Sequence variants of a nanobody against an M15 family peptidase

The starting design is a 121-residue nanobody directed at an M15 family peptidase from a Desulfobacterales bacterium.

Target sequence, possibly one domain of the protein: MPNLTERDMLRLATCDVRWQMLLPKIAEKMWLMVIGGHRNEEKQNEAFRNGLTQVRWPNSKHNLEPSLAVDLAPLPLDWKNTRHFFELAAHVWAESLKNDVSVIWGGSFSFGDYGHFELR

Starting design: DVQLVESGGGLVQAGGSLRLSCAASGFTVRDSTMYWGRQAPGKGREWVSGIKAGSDSTAYASSVKGRFTISRDNAKNTLYLQMNNLKPEDTALYYCARLDDEEPFKPRLYWGQGTQVTVSS

In silico complex, binder last:
Amino acid sequence: MPNLTERDMLRLATCDVRWQMLLPKIAEKMWLMVIGGHRNEEKQNEAFRNGLTQVRWPNSKHNLEPSLAVDLAPLPLDWKNTRHFFELAAHVWAESLKNDVSVIWGGSFSFGDYGHFELR
Amino acid sequence: DVQLVESGGGLVQAGGSLRLSCAASGFTVRDSTMYWGRQAPGKGREWVSGIKAGSDSTAYASSVKGRFTISRDNAKNTLYLQMNNLKPEDTALYYCARLDDEEPFKPRLYWGQGTQVTVSS
């Protein structure tokens, strides 16, 4: 049963190998999508112009190659369902602990970036 | 340019079946993650079922699992919802939706206008 689409896998491939190891395991536990991994200068500046980030290139962990950050959403997608994003974060955290990987969740930021995860 | 047109709703007795269709234009159903949702009078929109882009991966709300089946016909560019063993609680306006996840934009759903399903006891 495929838990990541081709698009999810292409986006994941732009991320650090630790994300590539963790995300397939997390996807076995709940239905999710990969929103994005690496953003080059053009994509980062467009995201800034569209209000999707408060950070200009090259100051995001998404700007590194490979990216240390990954944006995820639980499926079904509902941006108002914060409980579902907390469930996703719990799965990410549990898997990261099993594999001795230190992860920061954007939901703990003052602005509440619930889909954002980055390596310490 | 993107359109979603639902059809196949109607009045049915409890225990009955209906098949809803969602005819899509302006995009390819196979390449999009698609959803069915519903809204009963006086309630918010409830998620019903989804099917992931380019795969057979599906998911269902617990209230419909085992009774409803989502599918698509790529040749007709059409999404379906087969609804069996219908209950009065399934009475709602049913909508299909397309997930738009093009970077660098925040993913969002685009909904159709809906088709009414009314289940009498």

All structures and outcomes here are computed predictions, and none was measured at the bench. Residues are numbered sequentially along each chain, without an antibody numbering scheme.

The nanobody sits across two neighbouring patches. Its Tyr35, Trp47, Lys52, Ser57 and Ala59 gather around target Trp31 and Pro76. Its CDR3 loop covers target Met33, Ile35, Leu77 and Trp79, while binder Asp101 forms salt bridges with target Arg7 and Arg11. Each step mutates the working design, meaning the best binder so far, and is compared with it.

Step 1. Does p.Leu109Tyr, at a CDR3 leucine that only grazes target Leu77, leave binding intact? Yes, and it is predicted to improve it. The tyrosine rests against Leu77 and hydrogen-bonds to its backbone, probably helped by its longer reach and hydroxyl group. The mutation enters the working design.

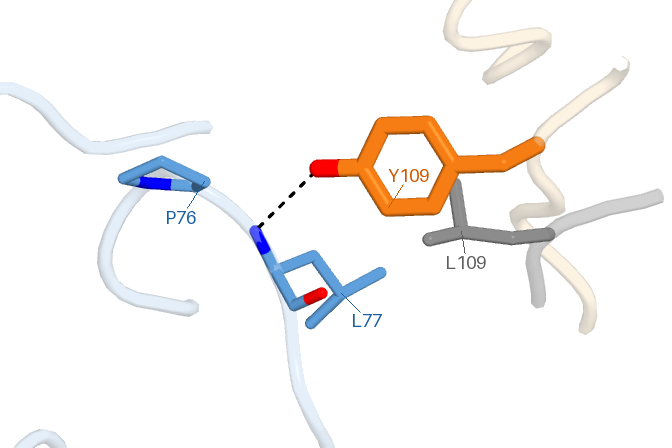
The p.Leu109Tyr site, with the old side chain gray, the new one orange, and target Pro76 and Leu77 blue. Throughout, dashed lines are the polar contacts of just the one model drawn; the discussion ignores those that don't recur across predictions.

Step 2. Binder Asp101 pairs with target Arg7, touches Met33, lies near Asp8 and bonds through its backbone to Arg11. Could p.Asp101Gln weaken the interaction? Yes, the prediction is that it weakens it greatly. Glutamine keeps the backbone bond and lies against Arg7 and Met33, but cannot form a salt bridge, which suggests that the charge matters.

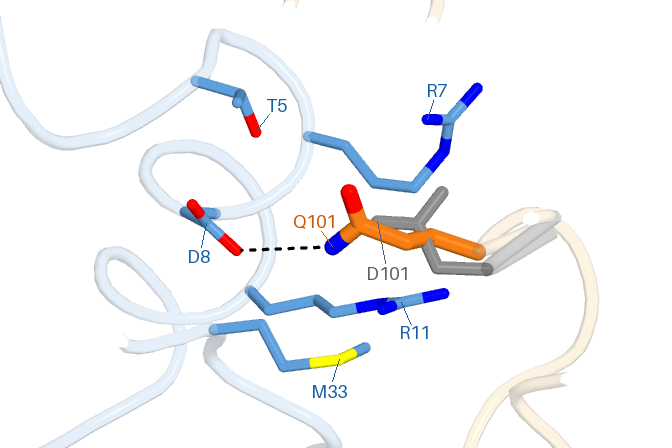
The p.Asp101Gln site with target Arg7, Asp8, Arg11 and Met33.

Step 3. Would p.Ala53Leu, enlarging a CDR2 residue that rests on target Thr5, bind better or worse than the working design? Far worse, as modelled. Leucine still touches Thr5, so the contacts do not explain the drop, though space may be tight here.

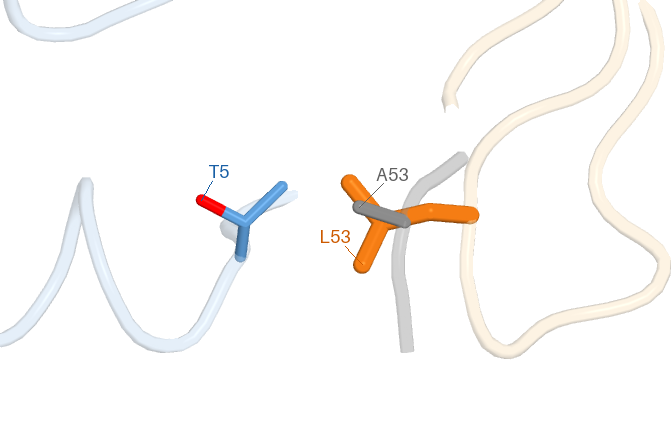
The p.Ala53Leu site beside target Thr5.

Step 4. True or false: p.Leu99Tyr, at a CDR3 residue skimming target Met33 and Leu75, would cost some binding? False; predicted binding stays about the same. Tyrosine settles against target Met33 and Leu77, but binder Asp101 loses its backbone bond to target Arg11. Gains and losses may cancel, and Leu99 stays.

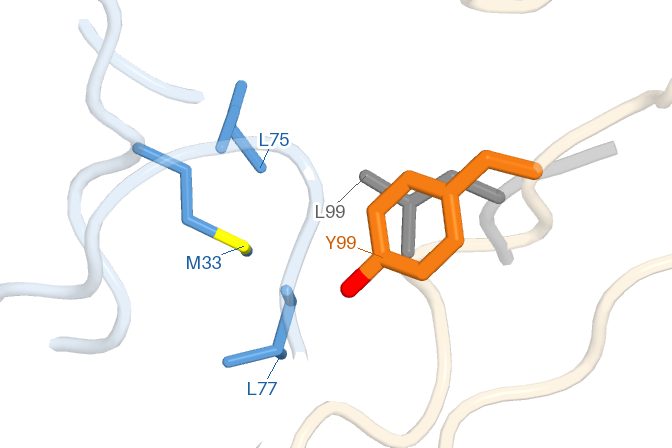
The p.Leu99Tyr site with target Met33, Leu75 and Leu77.

Step 5. Binder Pro107 lies against target Met33, Leu77 and Trp79, while binder Leu99 makes only light contact. Does p.Pro107Leu together with p.Leu99Tyr leave binding intact? No, it is predicted to impair it severely, and no reliable pose emerges. Since the tyrosine alone is tolerated, suspicion falls on losing the proline, whose rigid ring may shape CDR3.

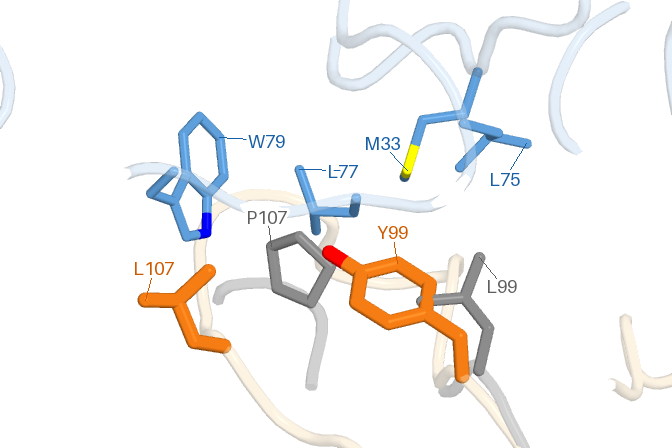
The p.Pro107Leu and p.Leu99Tyr variant laid onto the earlier pose, with target Met33, Leu75, Leu77 and Trp79.

Step 6. Could p.Ala53Trp with p.Leu99Lys, replacing the alanine on target Thr5 and the leucine near target Met33 and Leu75, weaken the interaction? Yes, a large loss is predicted, and the binder cannot be placed with confidence. Bulk at position 53 or a charge beside nonpolar residues could each be responsible.

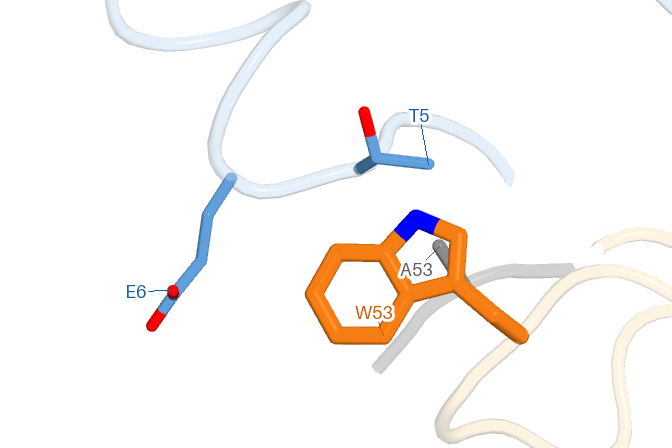
The p.Ala53Trp site with target Thr5 and Glu6.

Step 7. Would p.Thr58Leu, at a CDR2 residue that just brushes target Trp31, bind better or worse? Neither; it is expected to bind about the same. Leucine is equally peripheral to Trp31, so its hydrophobic surface probably goes unused. Thr58 stays.

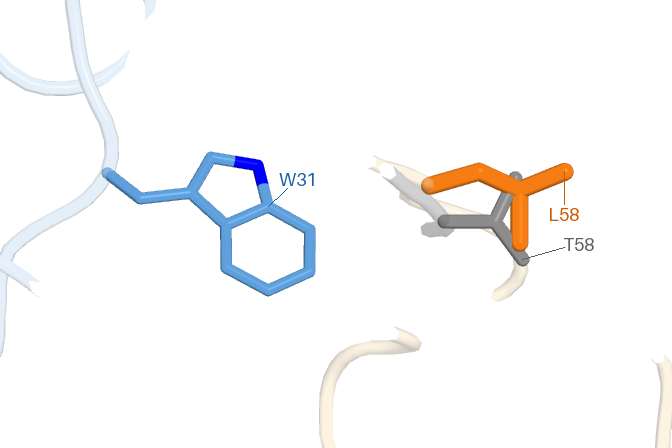
The p.Thr58Leu site beside target Trp31.

Step 8. Binder Tyr35 in CDR1 leans on target Trp31 and Pro76, and binder Ser55 in CDR2 touches target Pro2 and bonds to its backbone. True or false: p.Tyr35Glu with p.Ser55Arg would cost some binding? False; predicted binding gains. Glu35 hardly reaches Pro76, while Arg55 hydrogen-bonds to the backbone of target Leu4. This step alone cannot assign the credit, and both mutations are carried forward.

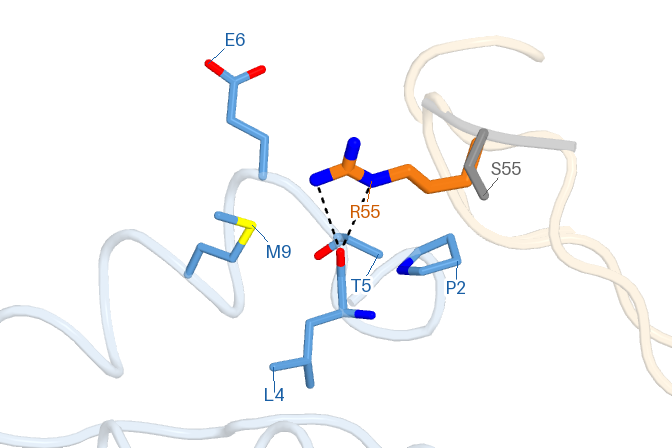
The p.Ser55Arg site with target Pro2, Leu4 and Thr5.

Step 9. Does p.Glu35Ile, removing the glutamate at the edge of target Pro76, leave binding intact? No, it impairs modelled binding. Isoleucine finds no lasting contact with the target. Direct contacts explain little, but the position may prefer a polar or acidic side chain.

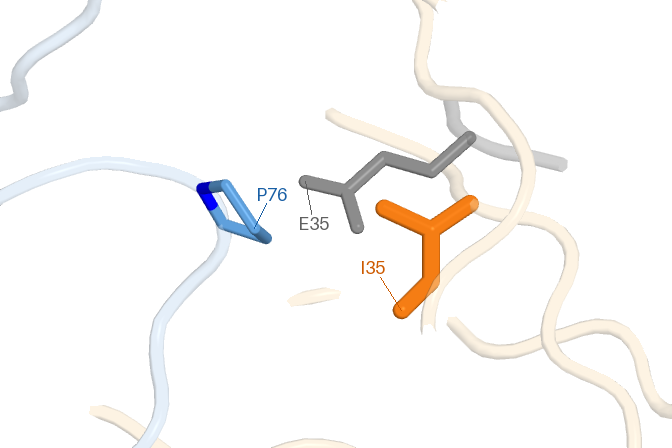
The p.Glu35Ile site near target Pro76.

Step 10. Binder Gly50 in CDR2 scarcely meets target Trp31, and binder Asp101 still pairs with target Arg7. Could p.Gly50Leu with p.Asp101Phe weaken the interaction? Yes, it is predicted to weaken it greatly, leaving no dependable pose. Losing the charge would fit step 2, although crowding at position 50 may also contribute.

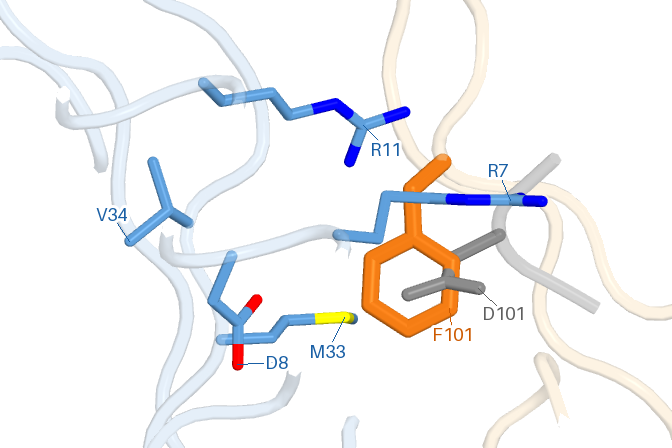
The p.Asp101Phe site with target Arg7, Asp8, Arg11 and Met33.

Step 11. Would p.Arg55Ser, removing the arginine bonded to the backbone of target Leu4, bind better or worse? Neither; computed binding is about the same. The restored serine only grazes target Pro2. Arginine thus seems dispensable, which points to Glu35 as the source of the gain in step 8. The working design keeps Arg55.

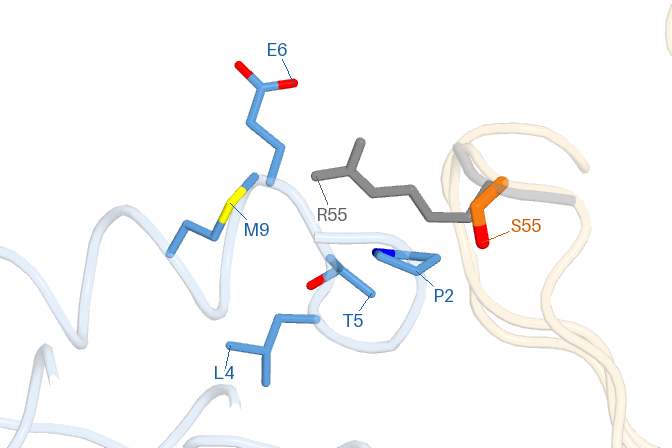
The p.Arg55Ser site with target Pro2, Leu4 and Thr5.

Step 12. True or false: p.Asp101Trp, replacing the aspartate that contacts target Arg7, Arg11 and Met33, would cost some binding? True, and the predicted loss is large. Tryptophan spreads over target Met33, Ile35, Leu77 and Trp79, but the salt bridge disappears and binder Phe105 loses packing against target Ile35, Gly36 and Asp71. Hydrophobic contact apparently cannot replace the small acid.

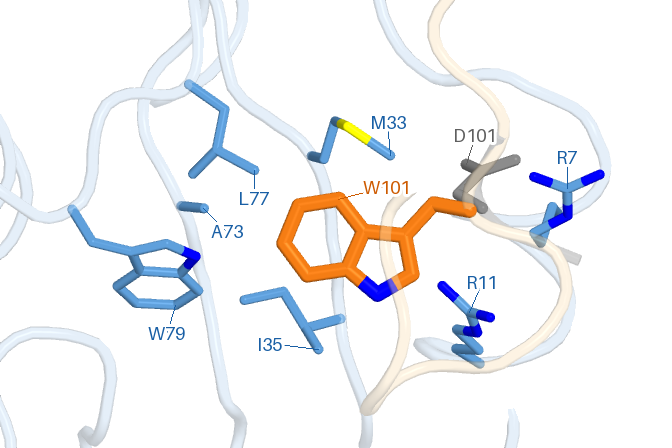
The p.Asp101Trp site with target Arg7, Arg11, Met33, Ile35, Leu77 and Trp79.

Step 13. Does p.Thr33His, at a CDR1 residue in faint contact with target Thr5, leave binding intact? Yes, and predicted binding improves. Histidine lightly touches target Thr5, Met33 and Leu75. Elsewhere, binder Asp101 gains a salt bridge to target Arg11 and binder Leu99 meets target Leu77, so the ring may help indirectly by seating CDR3. The mutation is kept.

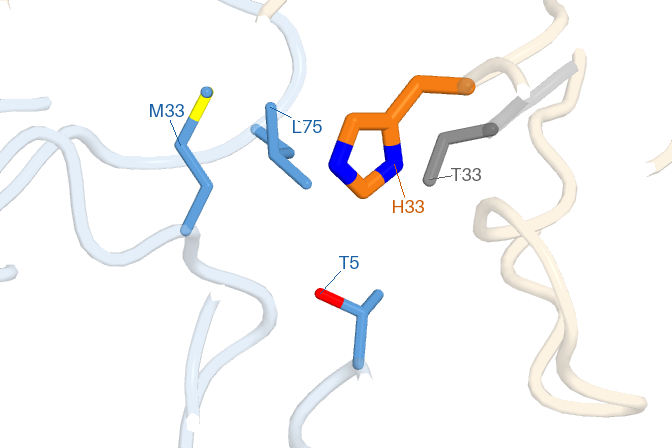
The p.Thr33His site with target Thr5, Met33 and Leu75.

Step 14. In CDR3, Glu102 lies against target Arg7 and bonds through its backbone to target Arg11, which binder Pro104 also touches. Could p.Glu102Trp with p.Pro104Gln weaken the interaction? Yes, it is expected to. Trp102 has no stable partner, Gln104 contacts target Glu46 and Asn50, and binder Phe105 loses its backbone bond with target Ile35. The loop seems to shift, and either mutation could be the cause.

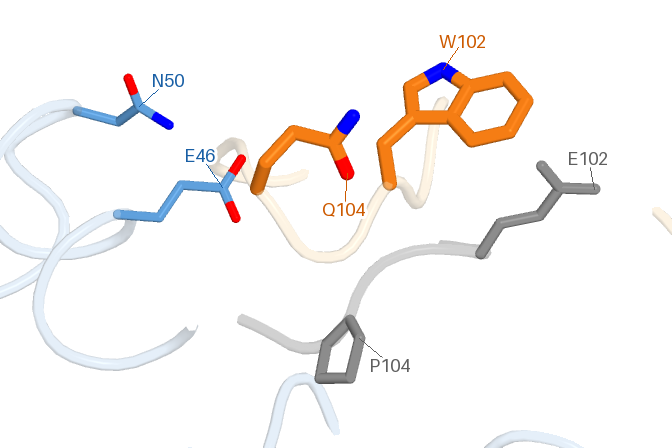
The p.Pro104Gln and p.Glu102Trp sites, with the old binder laid onto the new pose beside target Glu46 and Asn50.

Step 15. Would p.Glu35Tyr, restoring tyrosine where glutamate just reaches target Pro76, bind better or worse? Worse than the working design, by prediction. Tyrosine makes fuller contact with Pro76, but binder Lys52 loses its bond to the backbone of target Leu32. As in step 9, glutamate may be better at supporting its neighbours, and it stays.

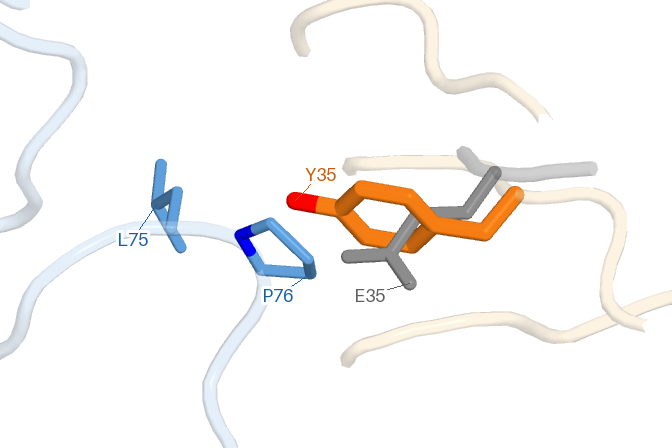
The p.Glu35Tyr site with target Leu75 and Pro76.

Step 16. Binder Phe105 nestles among target Ile35, Gly36, Gly37, Arg39, His62 and Asp71, sharing a backbone hydrogen bond with Ile35. True or false: p.Phe105Glu would cost some binding? False; modelled binding is retained at about the same level. Glutamate keeps the backbone bond and forms a salt bridge with Arg39, which may offset the lost packing and the nearby negative charge of Asp71. Phe105 stays.

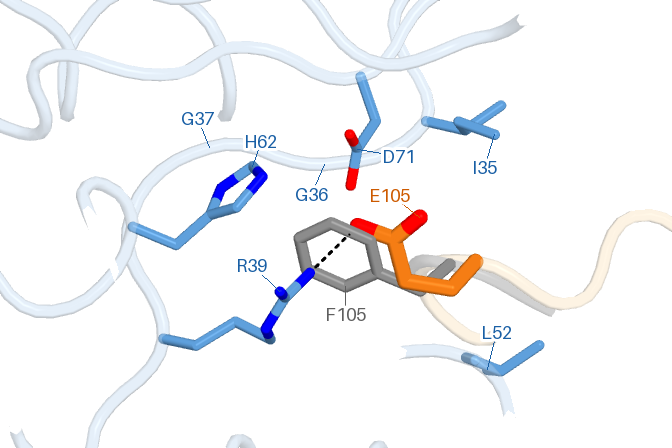
The p.Phe105Glu site with target Ile35, Arg39, His62 and Asp71.

The best design overall comes from step 13 and carries p.Thr33His, p.Tyr35Glu, p.Ser55Arg and p.Leu109Tyr. It is predicted to bind far better than the start, with a confidently modelled interface.

Final design: DVQLVESGGGLVQAGGSLRLSCAASGFTVRDSHMEWGRQAPGKGREWVSGIKAGRDSTAYASSVKGRFTISRDNAKNTLYLQMNNLKPEDTALYYCARLDDEEPFKPRYYWGQGTQVTVSS

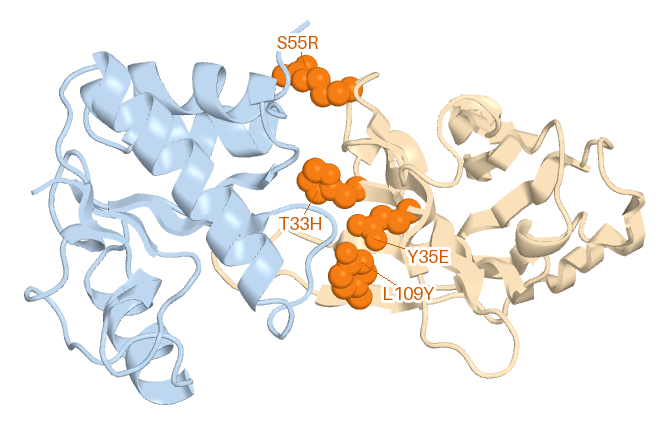
The final complex, with the target pale blue, the binder pale orange and side chains that differ from the start as orange spheres.

Against this target, the predictions favor a small acid at binder position 101, facing target Arg7 and Arg11, and a tyrosine at 109 that reaches the backbone of target Leu77. Between them, binder Pro107 appears worth preserving, while position 105 accepts phenylalanine or glutamate, both keeping the backbone bond to target Ile35. Binder Trp47, Lys52, Ser57 and Ala59 hold the patch around target Trp31, though none is varied here.

The predictions also favor histidine at binder position 33 and glutamate at 35, despite their light contacts, and a small residue at 53. Positions 55, 58 and 99 tolerate the single mutations tried. The changes to avoid are removing the charge at 101, enlarging 53, putting isoleucine or tyrosine at 35, and replacing Glu102 and Pro104 together with tryptophan and glutamine.